A proline stands out on the surface of the regulatory protein GemA from Zhongshania, just where a loop rich in aspartates gives way to a helix, so that a nonpolar ring lies beside a cluster of negative charge. GemA is our target, and the binder is a helical miniprotein of 63 residues. The structures and binding effects described here are plausible, but they are predictions, not measurements.

Target sequence: MANKPTRDRRGTELAKIHMGANRLGLDTKDKDPDSPYRSMLWAVGRVRSARDLDASGRAAVLDHMKRLGFESTRYRPKPSKATAAQIGKVRAQLYDAGRDEAYGDALAKRICKVEKLVWCKPDQLNRIVAALWYFQERKKGKES

Starting binder: SPSLLERLEEIYRRGGPNAAEEAVRVLRELAPSEKQVARVRVIFEYPPSSERAARRFLRRALQ

The predicted pose of the binder on its target:
């Protein structure tokens, strides 16, 4: 298989580091050694600039950034397509009621004994939808 | 009652091996974006050397 990159391995890896930092919301332009990006470069690669990483250092930083992205989503199971739609409906109802995701998690815990809204099964989500509808109706009654 | 920023600053002051997970747990009470979670996690995994810097970066992470 032909392998003719338009730039060398170092340049490609540095571009990936920059793109990975942007995906993680890490400001690469902040030169403060205490910035999250600079702290990561020092902890992982013992450098102050990505340009100073050698090949093993660039690989280590890229690996670490992949783990950071993975860990930020690690305990967020992907729902089925149908369950994702139901979760979306619950989130819209929470928004309409002035409530956040934590309130939804509390309902899942109280009503269904499930720690997170996004872990609920379809029948559990139906019960949460019904509860939110009830709370909205009671809120309207109090405001009358 | 303390703001989200004040709660995160308190976690920074305490430190310890569970600070990042505690900070993410507190943040998730407010339906954060994936980028906000990642930003906050990085700050606690590679904490700034001063509380002033921690406050600065936490404030930016929450935007």
């Amino acid at each position: 298989m032909a392998n003719k990159p338009t730039r060398d391995r170092r340049g490609t890896e540095l571009a990936k580091i920059h793109m990975g930092a942007n995906r993680l919301g890490l400001d690469t332009k902040d030169k403060d050694p205490d910035s999250p990006y600079r702290s990561m470069l020092w902890a992982v690669g013992r450098v102050r600039s990505a340009r100073d990483l050698d090949a093993s250092g660039r690989a280590a930083v890229l690996d670490h950034m992949k783990r950071l992205g993975f860990e930020s989503t690690r305990y967020r199971p992907k729902p089925s397509k149908a369950t994702a739609a139901q979760i979306g409906k619950v989130r819209a109802q929470l928004y309409d009621a002035g409530r956040d995701e934590a309130y939804g998690d509390a309902l899942a815990k109280r009503i269904c004994k499930v720690e997170k809204l996004v872990w609920c099964k379809p029948d559990q989500l139906n019960r949460i939808v019904a509860a939110l509808w009830y709370f909205q109706e009671r809120k309207k009654g109090k405001e009358s | 009652s303390p703001s989200l920023l004040e709660r995160l600053e308190e976690i920074y002051r305490r430190g310890g091996p569970n600070a990042a997970e505690e900070a993410v747990r507190v943040l998730r009470e407010l339906a954060p974006s994936e980028k906000q979670v990642a930003r906050v996690r990085v700050i606690f995994e590679y904490p700034p050397s001063s509380e002033r810097a921690a406050r600065r970066f936490l404030r930016r992470a929450l935007q």

Each variant is made from the best design so far, which I call the template. We begin with V37→T, in binder helix 3. The starting design cannot be placed reliably on the target, so the valine has no contacts to describe. Against the target, the V37→T form is predicted to perform better than the template. The binder now has a defined position, with the threonine just grazing target S72. A hydroxyl may suit that polar neighbour better than a methyl does, though so faint a contact explains little. The edit is kept.

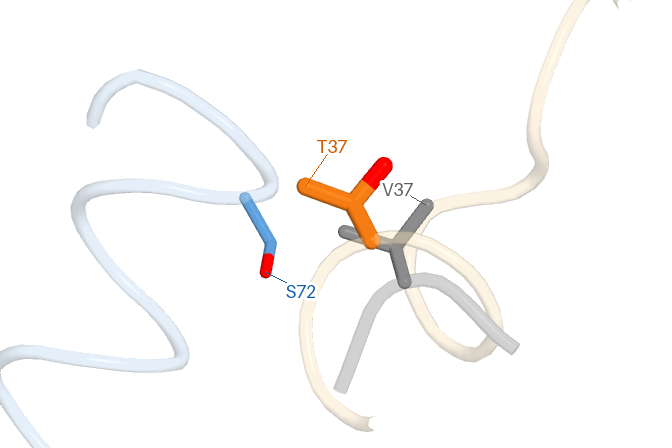
V37→T beside target S72, with the old side chain in gray, the new one in orange and the target in blue. In every panel, a dashed line is a polar contact in that particular model; the discussion ignores those that don't recur across predictions.

F57→Y alters a ring in binder helix 4 that lies against target D32, D34, S35 and P36, the acidic loop and its proline. In the prediction, this edit seems to help binding greatly. The binder shifts, and the tyrosine hydrogen bonds to target D30 while staying against D34, S35 and P36. In this template, the hydroxyl probably helps settle a ring that already fits the surface. Y57 is carried forward.

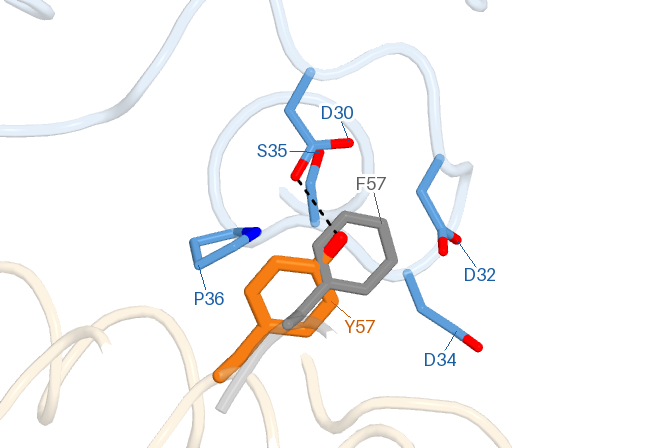
F57→Y among target D30, D32, D34, S35 and P36.

Y57→A cuts the tyrosine, with its bond to target D30 and its contacts from D34 to P36, back to a methyl group. Predicted binding with Y57→A worsens sharply. The binder no longer docks convincingly, presumably because alanine can neither cover the proline nor reach the aspartate. The template keeps its tyrosine.

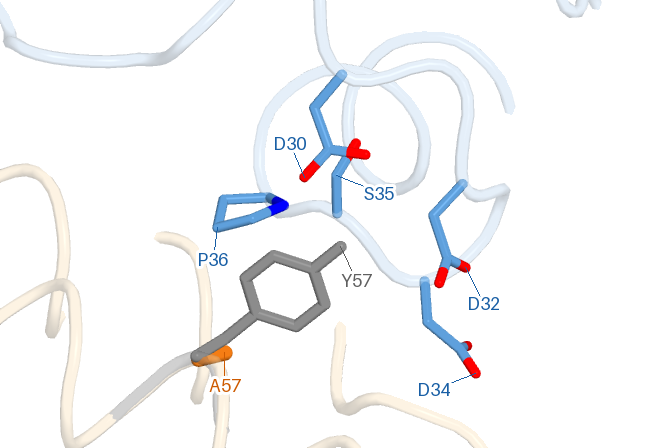
Y57→A laid onto the earlier pose, with target D30, D32, D34, S35 and P36.

Q36→E and R41→V come together in binder helix 3. The glutamine has no lasting target contact, while the arginine lies along target L68 and forms a salt bridge with E71. Here's what the pair does to this binder: it lowers the computed affinity. E36 still finds no partner, and in a shifted pose V41 touches target L68 and Y75. The lost salt bridge is a likely cause, though the edits cannot be separated. Neither is kept.

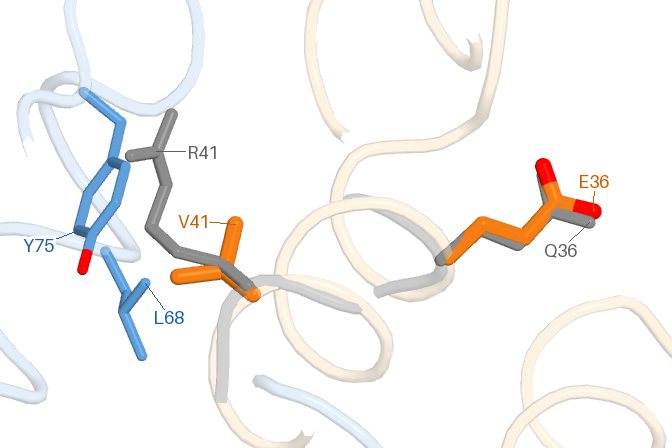
R41→V and Q36→E, with the old binder laid onto the new pose, near target L68 and Y75.

The next variant combines three loop edits, A31→I, P48→A and S49→T, with R56→Q in helix 4. Binder A31 brushes target R76 and W119, P48 rests on target D34, S49 hydrogen bonds to that same aspartate, and R56 pairs with target D32. Against the target, this variant is expected to perform far worse than the template. I31 reaches target P77 and P79, and the contacts with D34 survive, but Q56 loses touch with the target. Removing a positive charge beside the acidic loop is my suspicion, though any of the four edits could contribute. The template stands.

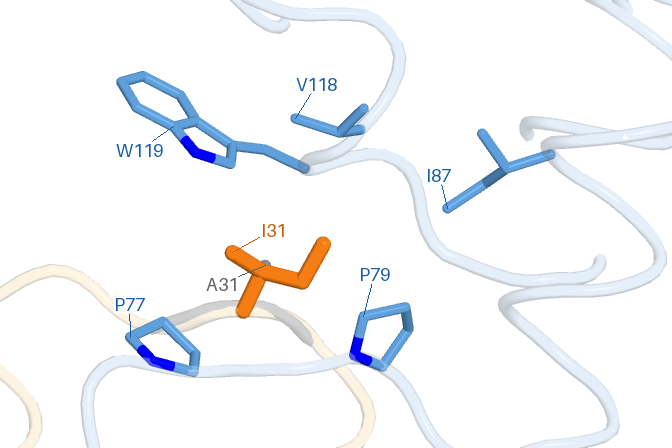
A31→I, with the old binder laid onto the new pose, near target P77, P79 and W119.

R28→Y, E34→D, Y46→V and Y57→F are spread across the interface. Binder R28 touches target Y75, E34 touches target T73, and Y57 bonds to target D30. Binder Y46, in a loop, lies over target S39, M40, A43 and H64 and hydrogen bonds to the histidine. This form is predicted to perform far worse than the template. No reliable complex emerges, and the edits are dropped. Valine could hardly fill the space of Y46, but that is only one possible cause.

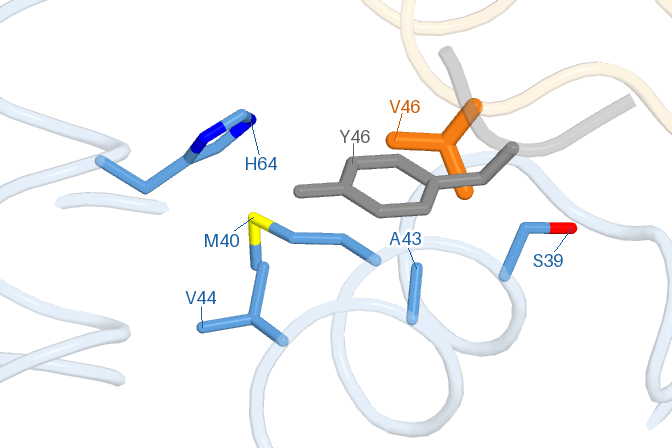
Y46→V against target S39, M40, A43, V44 and H64.

E21→D, E34→Q, Y46→F and Y57→K change a helix 2 glutamate that skims target Y75, the glutamate against target T73, and the tyrosines bonded to target H64 and D30. As modelled, the set seems to hurt binding badly. Again the binder has no dependable position, and the template is unchanged. Both hydroxyls and the ring at 57 are gone, which may loosen two anchors at once.

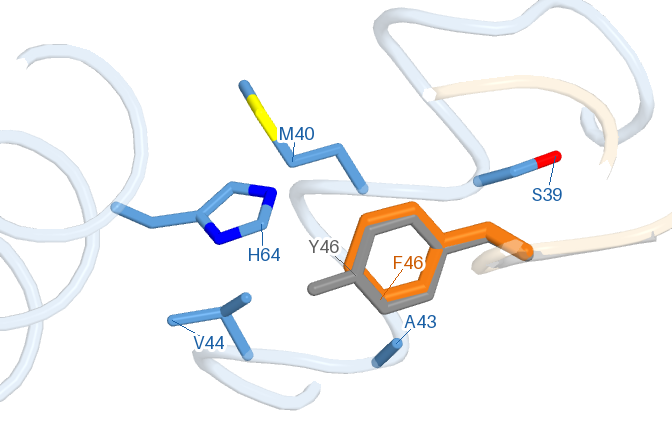
Y46→F laid onto the earlier pose, with target S39, M40, A43, V44 and H64.

Now take R28→E and L30→I in helix 2, R39→I in helix 3 and A53→K in helix 4. The old residues touch, respectively, target Y75, E115 (faintly), G25 and D34. Computed binding with these edits improves. The pose shifts, E28 forms a salt bridge with target R76, and K53 bridges to target D32 and D34. I39 stays against target G25, while I30 has no consistent partner. Better charge matching is the natural reading, although no edit is tested alone. All four enter the template.

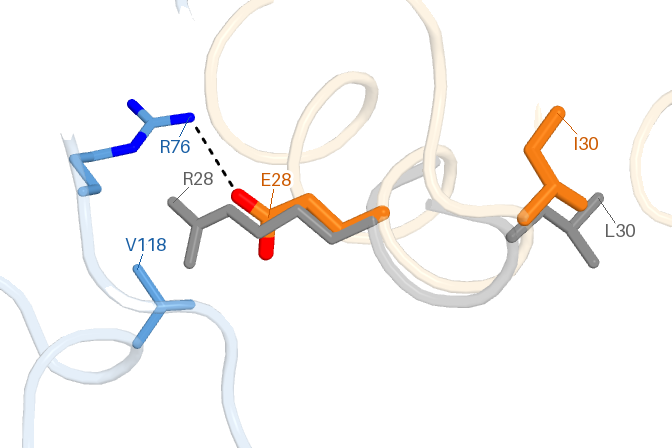
R28→E and L30→I, with the old binder laid onto the new pose, near target R76 and V118.

E29→R reverses a helix 2 charge that has no regular target contact, and I43→V shortens a helix 3 side chain resting on target P36. Together they leave the predicted affinity about unchanged. R29 remains unengaged, and V43 only grazes the proline, while binder E34 gains contact with target R23 and L24. Small losses and gains may cancel. The template stays as it is.

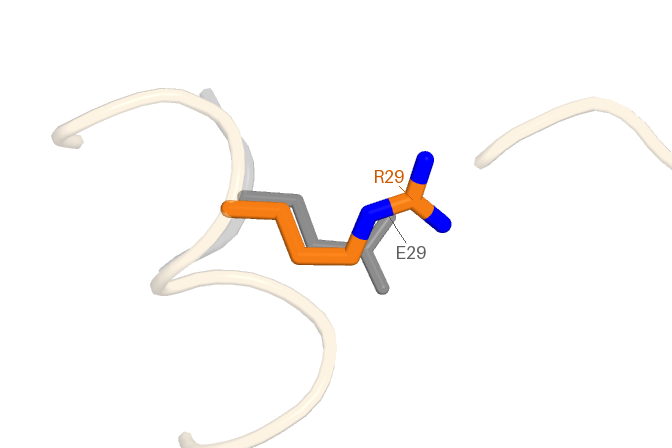
E29→R, with the old binder laid onto the new pose and no target residue close enough to draw.

Y57→F and R60→K change two helix 4 residues that hold target D30, by a hydrogen bond and a salt bridge respectively. Against the target, the variant is modelled as performing on par with the template. F57 lies against target D32, D34, S35 and P36, K60 pairs with target D27, and binder R56 picks up target D30. The hydroxyl thus looks dispensable in this setting, perhaps because the surrounding positive charges hold the loop. Neither edit is adopted.

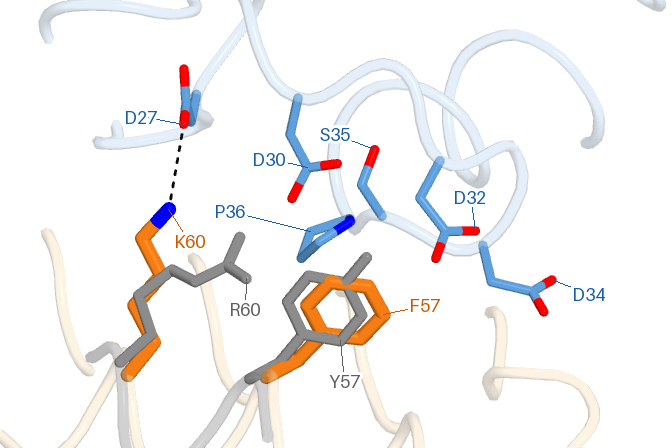
Y57→F and R60→K with target D27, D30, D32, D34, S35 and P36.

I43→V now comes alone, taking a carbon from the side chain against target P36. This form is predicted to perform about as well as the template, and is not retained. Once more the proline contact thins and binder E34 gains target L24. Close packing by residue 43 appears unnecessary, and the earlier E29→R probably did little.

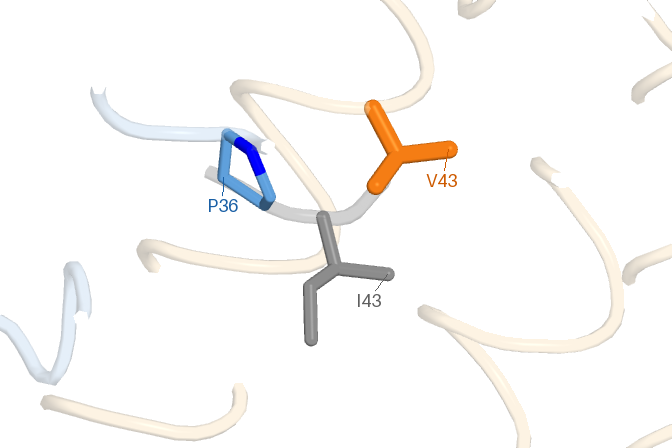
I43→V beside target P36.

R41→P and V42→E change neighbours in binder helix 3. The arginine touches target L68 and pairs with E71, though it also lies near the like charge of R76. The valine sits between target P36 and L68. By the prediction, these edits seem to hurt binding severely. There is no trustworthy pose to inspect, but proline tends to disrupt a helix, and a carboxylate is costly between nonpolar side chains. Either could be responsible, and both are discarded.

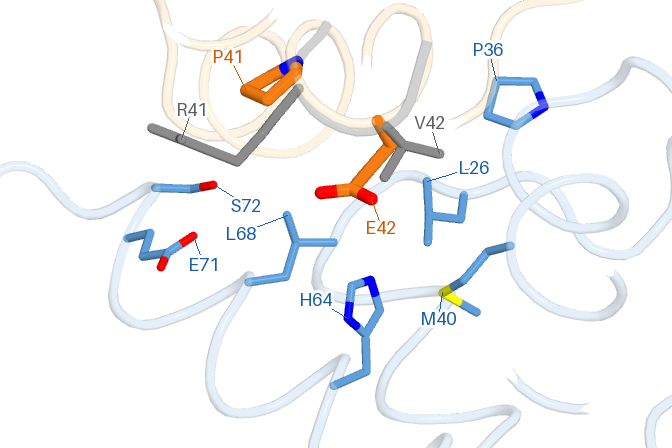
V42→E and R41→P laid onto the earlier pose, near target L26, P36, L68 and E71.

A38→Y and V42→M enlarge two residues on the same face of helix 3. The alanine touches target L24 and L68, with a backbone hydrogen bond to S72, and the valine touches target P36 and L68. Modelled binding with this pair worsens greatly. Y38 meets target L24, L26 and L68, and M42 meets target M40 and L68, but the binder moves, losing the bond to S72 and the salt bridge to E71. The added bulk probably pushes the helix out of its seat. The template keeps the smaller residues.

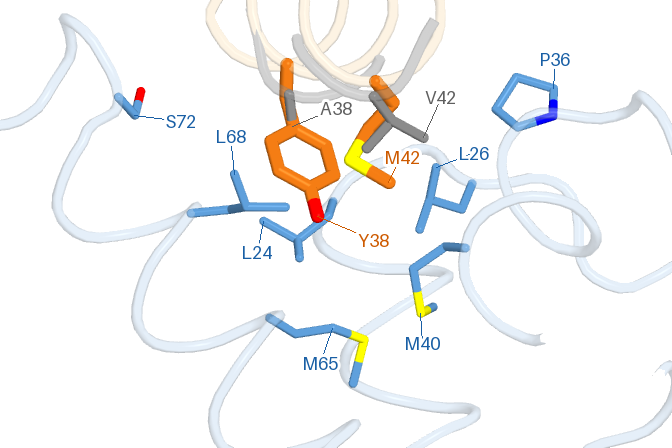
A38→Y and V42→M among target L24, L26, P36, M40, L68 and S72.

R41→N and V42→I replace the arginine paired with target E71 and the valine between target P36 and L68. Here's what they do: they lower the expected affinity. The pose shifts, and I42 adds a contact with target L26, while N41 still touches target L68 but makes no salt bridge. Every variant replacing R41 has fared worse, which suggests it matters, though each carried a second edit. The template is retained.

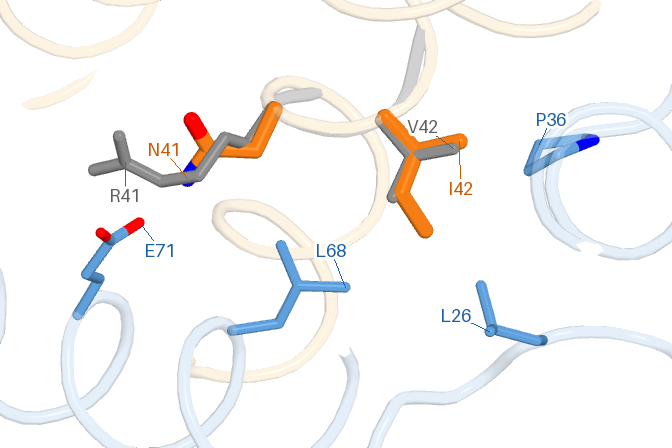
V42→I and R41→N, with the old binder laid onto the new pose, near target L26, P36, L68 and E71.

I43→V is next paired with F44→L, at the end of helix 3. The isoleucine rests on target P36, and the phenylalanine makes no persistent target contact. Against the target, this variant is predicted to perform better than the template. V43 skims the proline, binder E34 again gains target L24, and L44 has no steady partner. Because I43→V alone was neutral, the gain seems to depend on F44→L. The contacts do not explain it, though packing within the binder might. Both edits are carried forward.

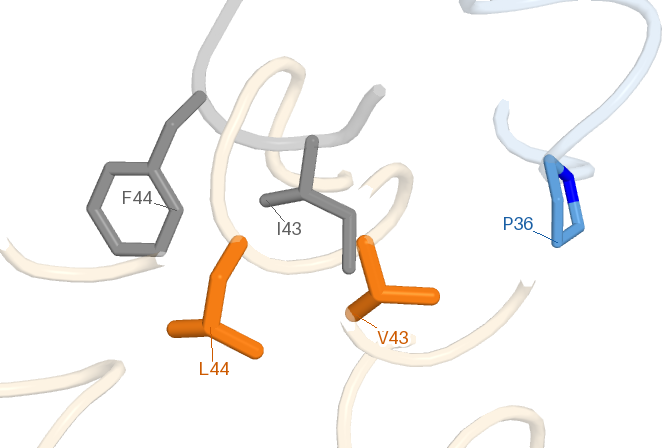
I43→V and F44→L with target P36.

E21→M and Y57→K replace a glutamate now without a regular partner and the tyrosine that bonds to target D30 and covers S35 and P36. In the computed result, the pair seems to hurt binding heavily. The binder has no credible placement, and the edits are dropped. This has happened whenever position 57 loses its ring, so a positive charge is probably no substitute, even beside an acidic loop.

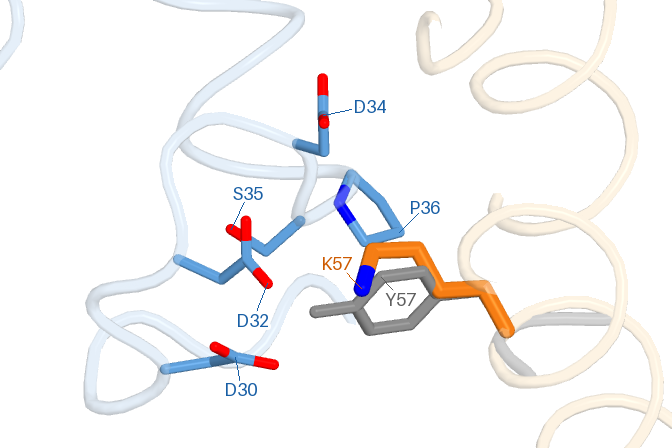
Y57→K laid onto the earlier pose, with target D30, D32, D34, S35 and P36.

K35→Y changes a lysine early in helix 3 that lies along target R23, L24 and G25. Predicted binding with K35→Y worsens steeply, and no reliable pose remains. A target helix ends here, and a flexible, positive side chain may suit its exposed carbonyls where a rigid ring does not. The lysine stays.

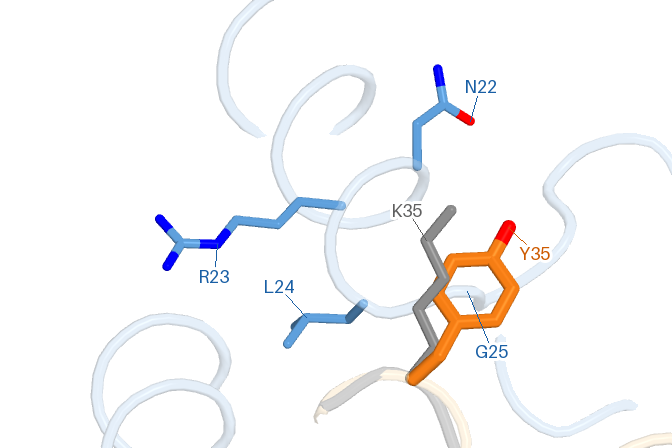
K35→Y laid onto the earlier pose, with target N22, R23, L24 and G25.

E34→Y replaces the adjacent glutamate, which forms a salt bridge with target R23 and touches L24 and S72. Its effect on this binder is to lower the computed affinity. The tyrosine spreads over target L24, G69, S72 and T73, but that extra surface apparently does not repay the lost charge pair. The edit is not kept.

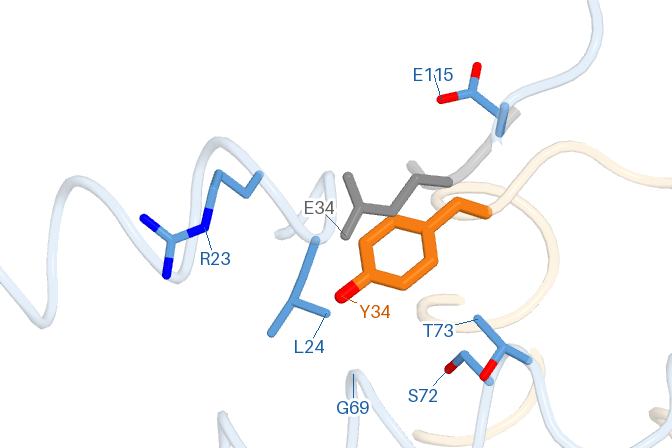
E34→Y with target R23, L24, G69, S72 and T73.

The best design overall is therefore the template carrying R28→E, L30→I, V37→T, R39→I, I43→V, F44→L, A53→K and F57→Y. It is predicted to bind far better than the starting design, and its interface is modelled with confidence.

Final binder: SPSLLERLEEIYRRGGPNAAEEAVRVLEEIAPSEKQTAIVRVVLEYPPSSERKARRYLRRALQ

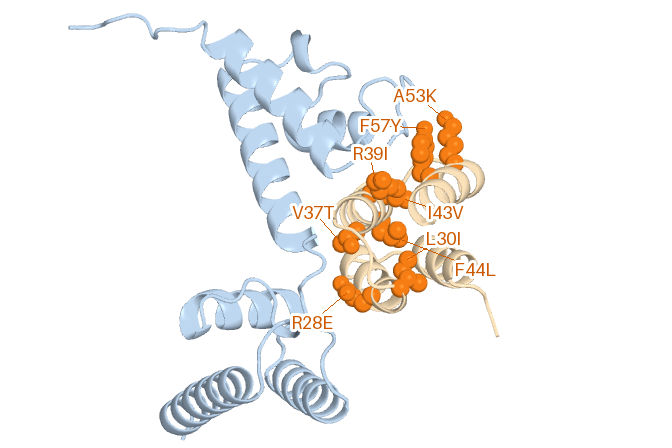
The whole final complex, with the target in pale blue, the binder in pale orange and the side chains that differ from the start as orange spheres.

The predictions favor a binder that meets the target's acidic loop with both positive charge and an aromatic ring. Binder K53, R56 and R60 pair with the aspartates at target positions 30, 32 and 34, and binder S49 adds hydrogen bonds to the last of them. Binder position 57 needs a ring against target S35 and P36. Tyrosine is favored, phenylalanine serves in a later template alongside R60→K, and alanine and lysine are best avoided. Binder Y46 covers target M40 and A43 and bonds to H64, and it looks worth keeping, although it was only changed together with other residues.

Along binder helix 3, the predictions favor small nonpolar side chains at 38 and 42, facing target L24, L68 and P36. Charged residues flank them: E34 for target R23, K35 against the end of that target helix, and R41 for target E71. Threonine is preferred to valine at binder position 37, beside target S72. Avoid tyrosine at binder positions 34 and 35 and, on the less direct evidence of combined edits, added bulk at 38 and 42, an acid at 42, and the loss of arginine at 41.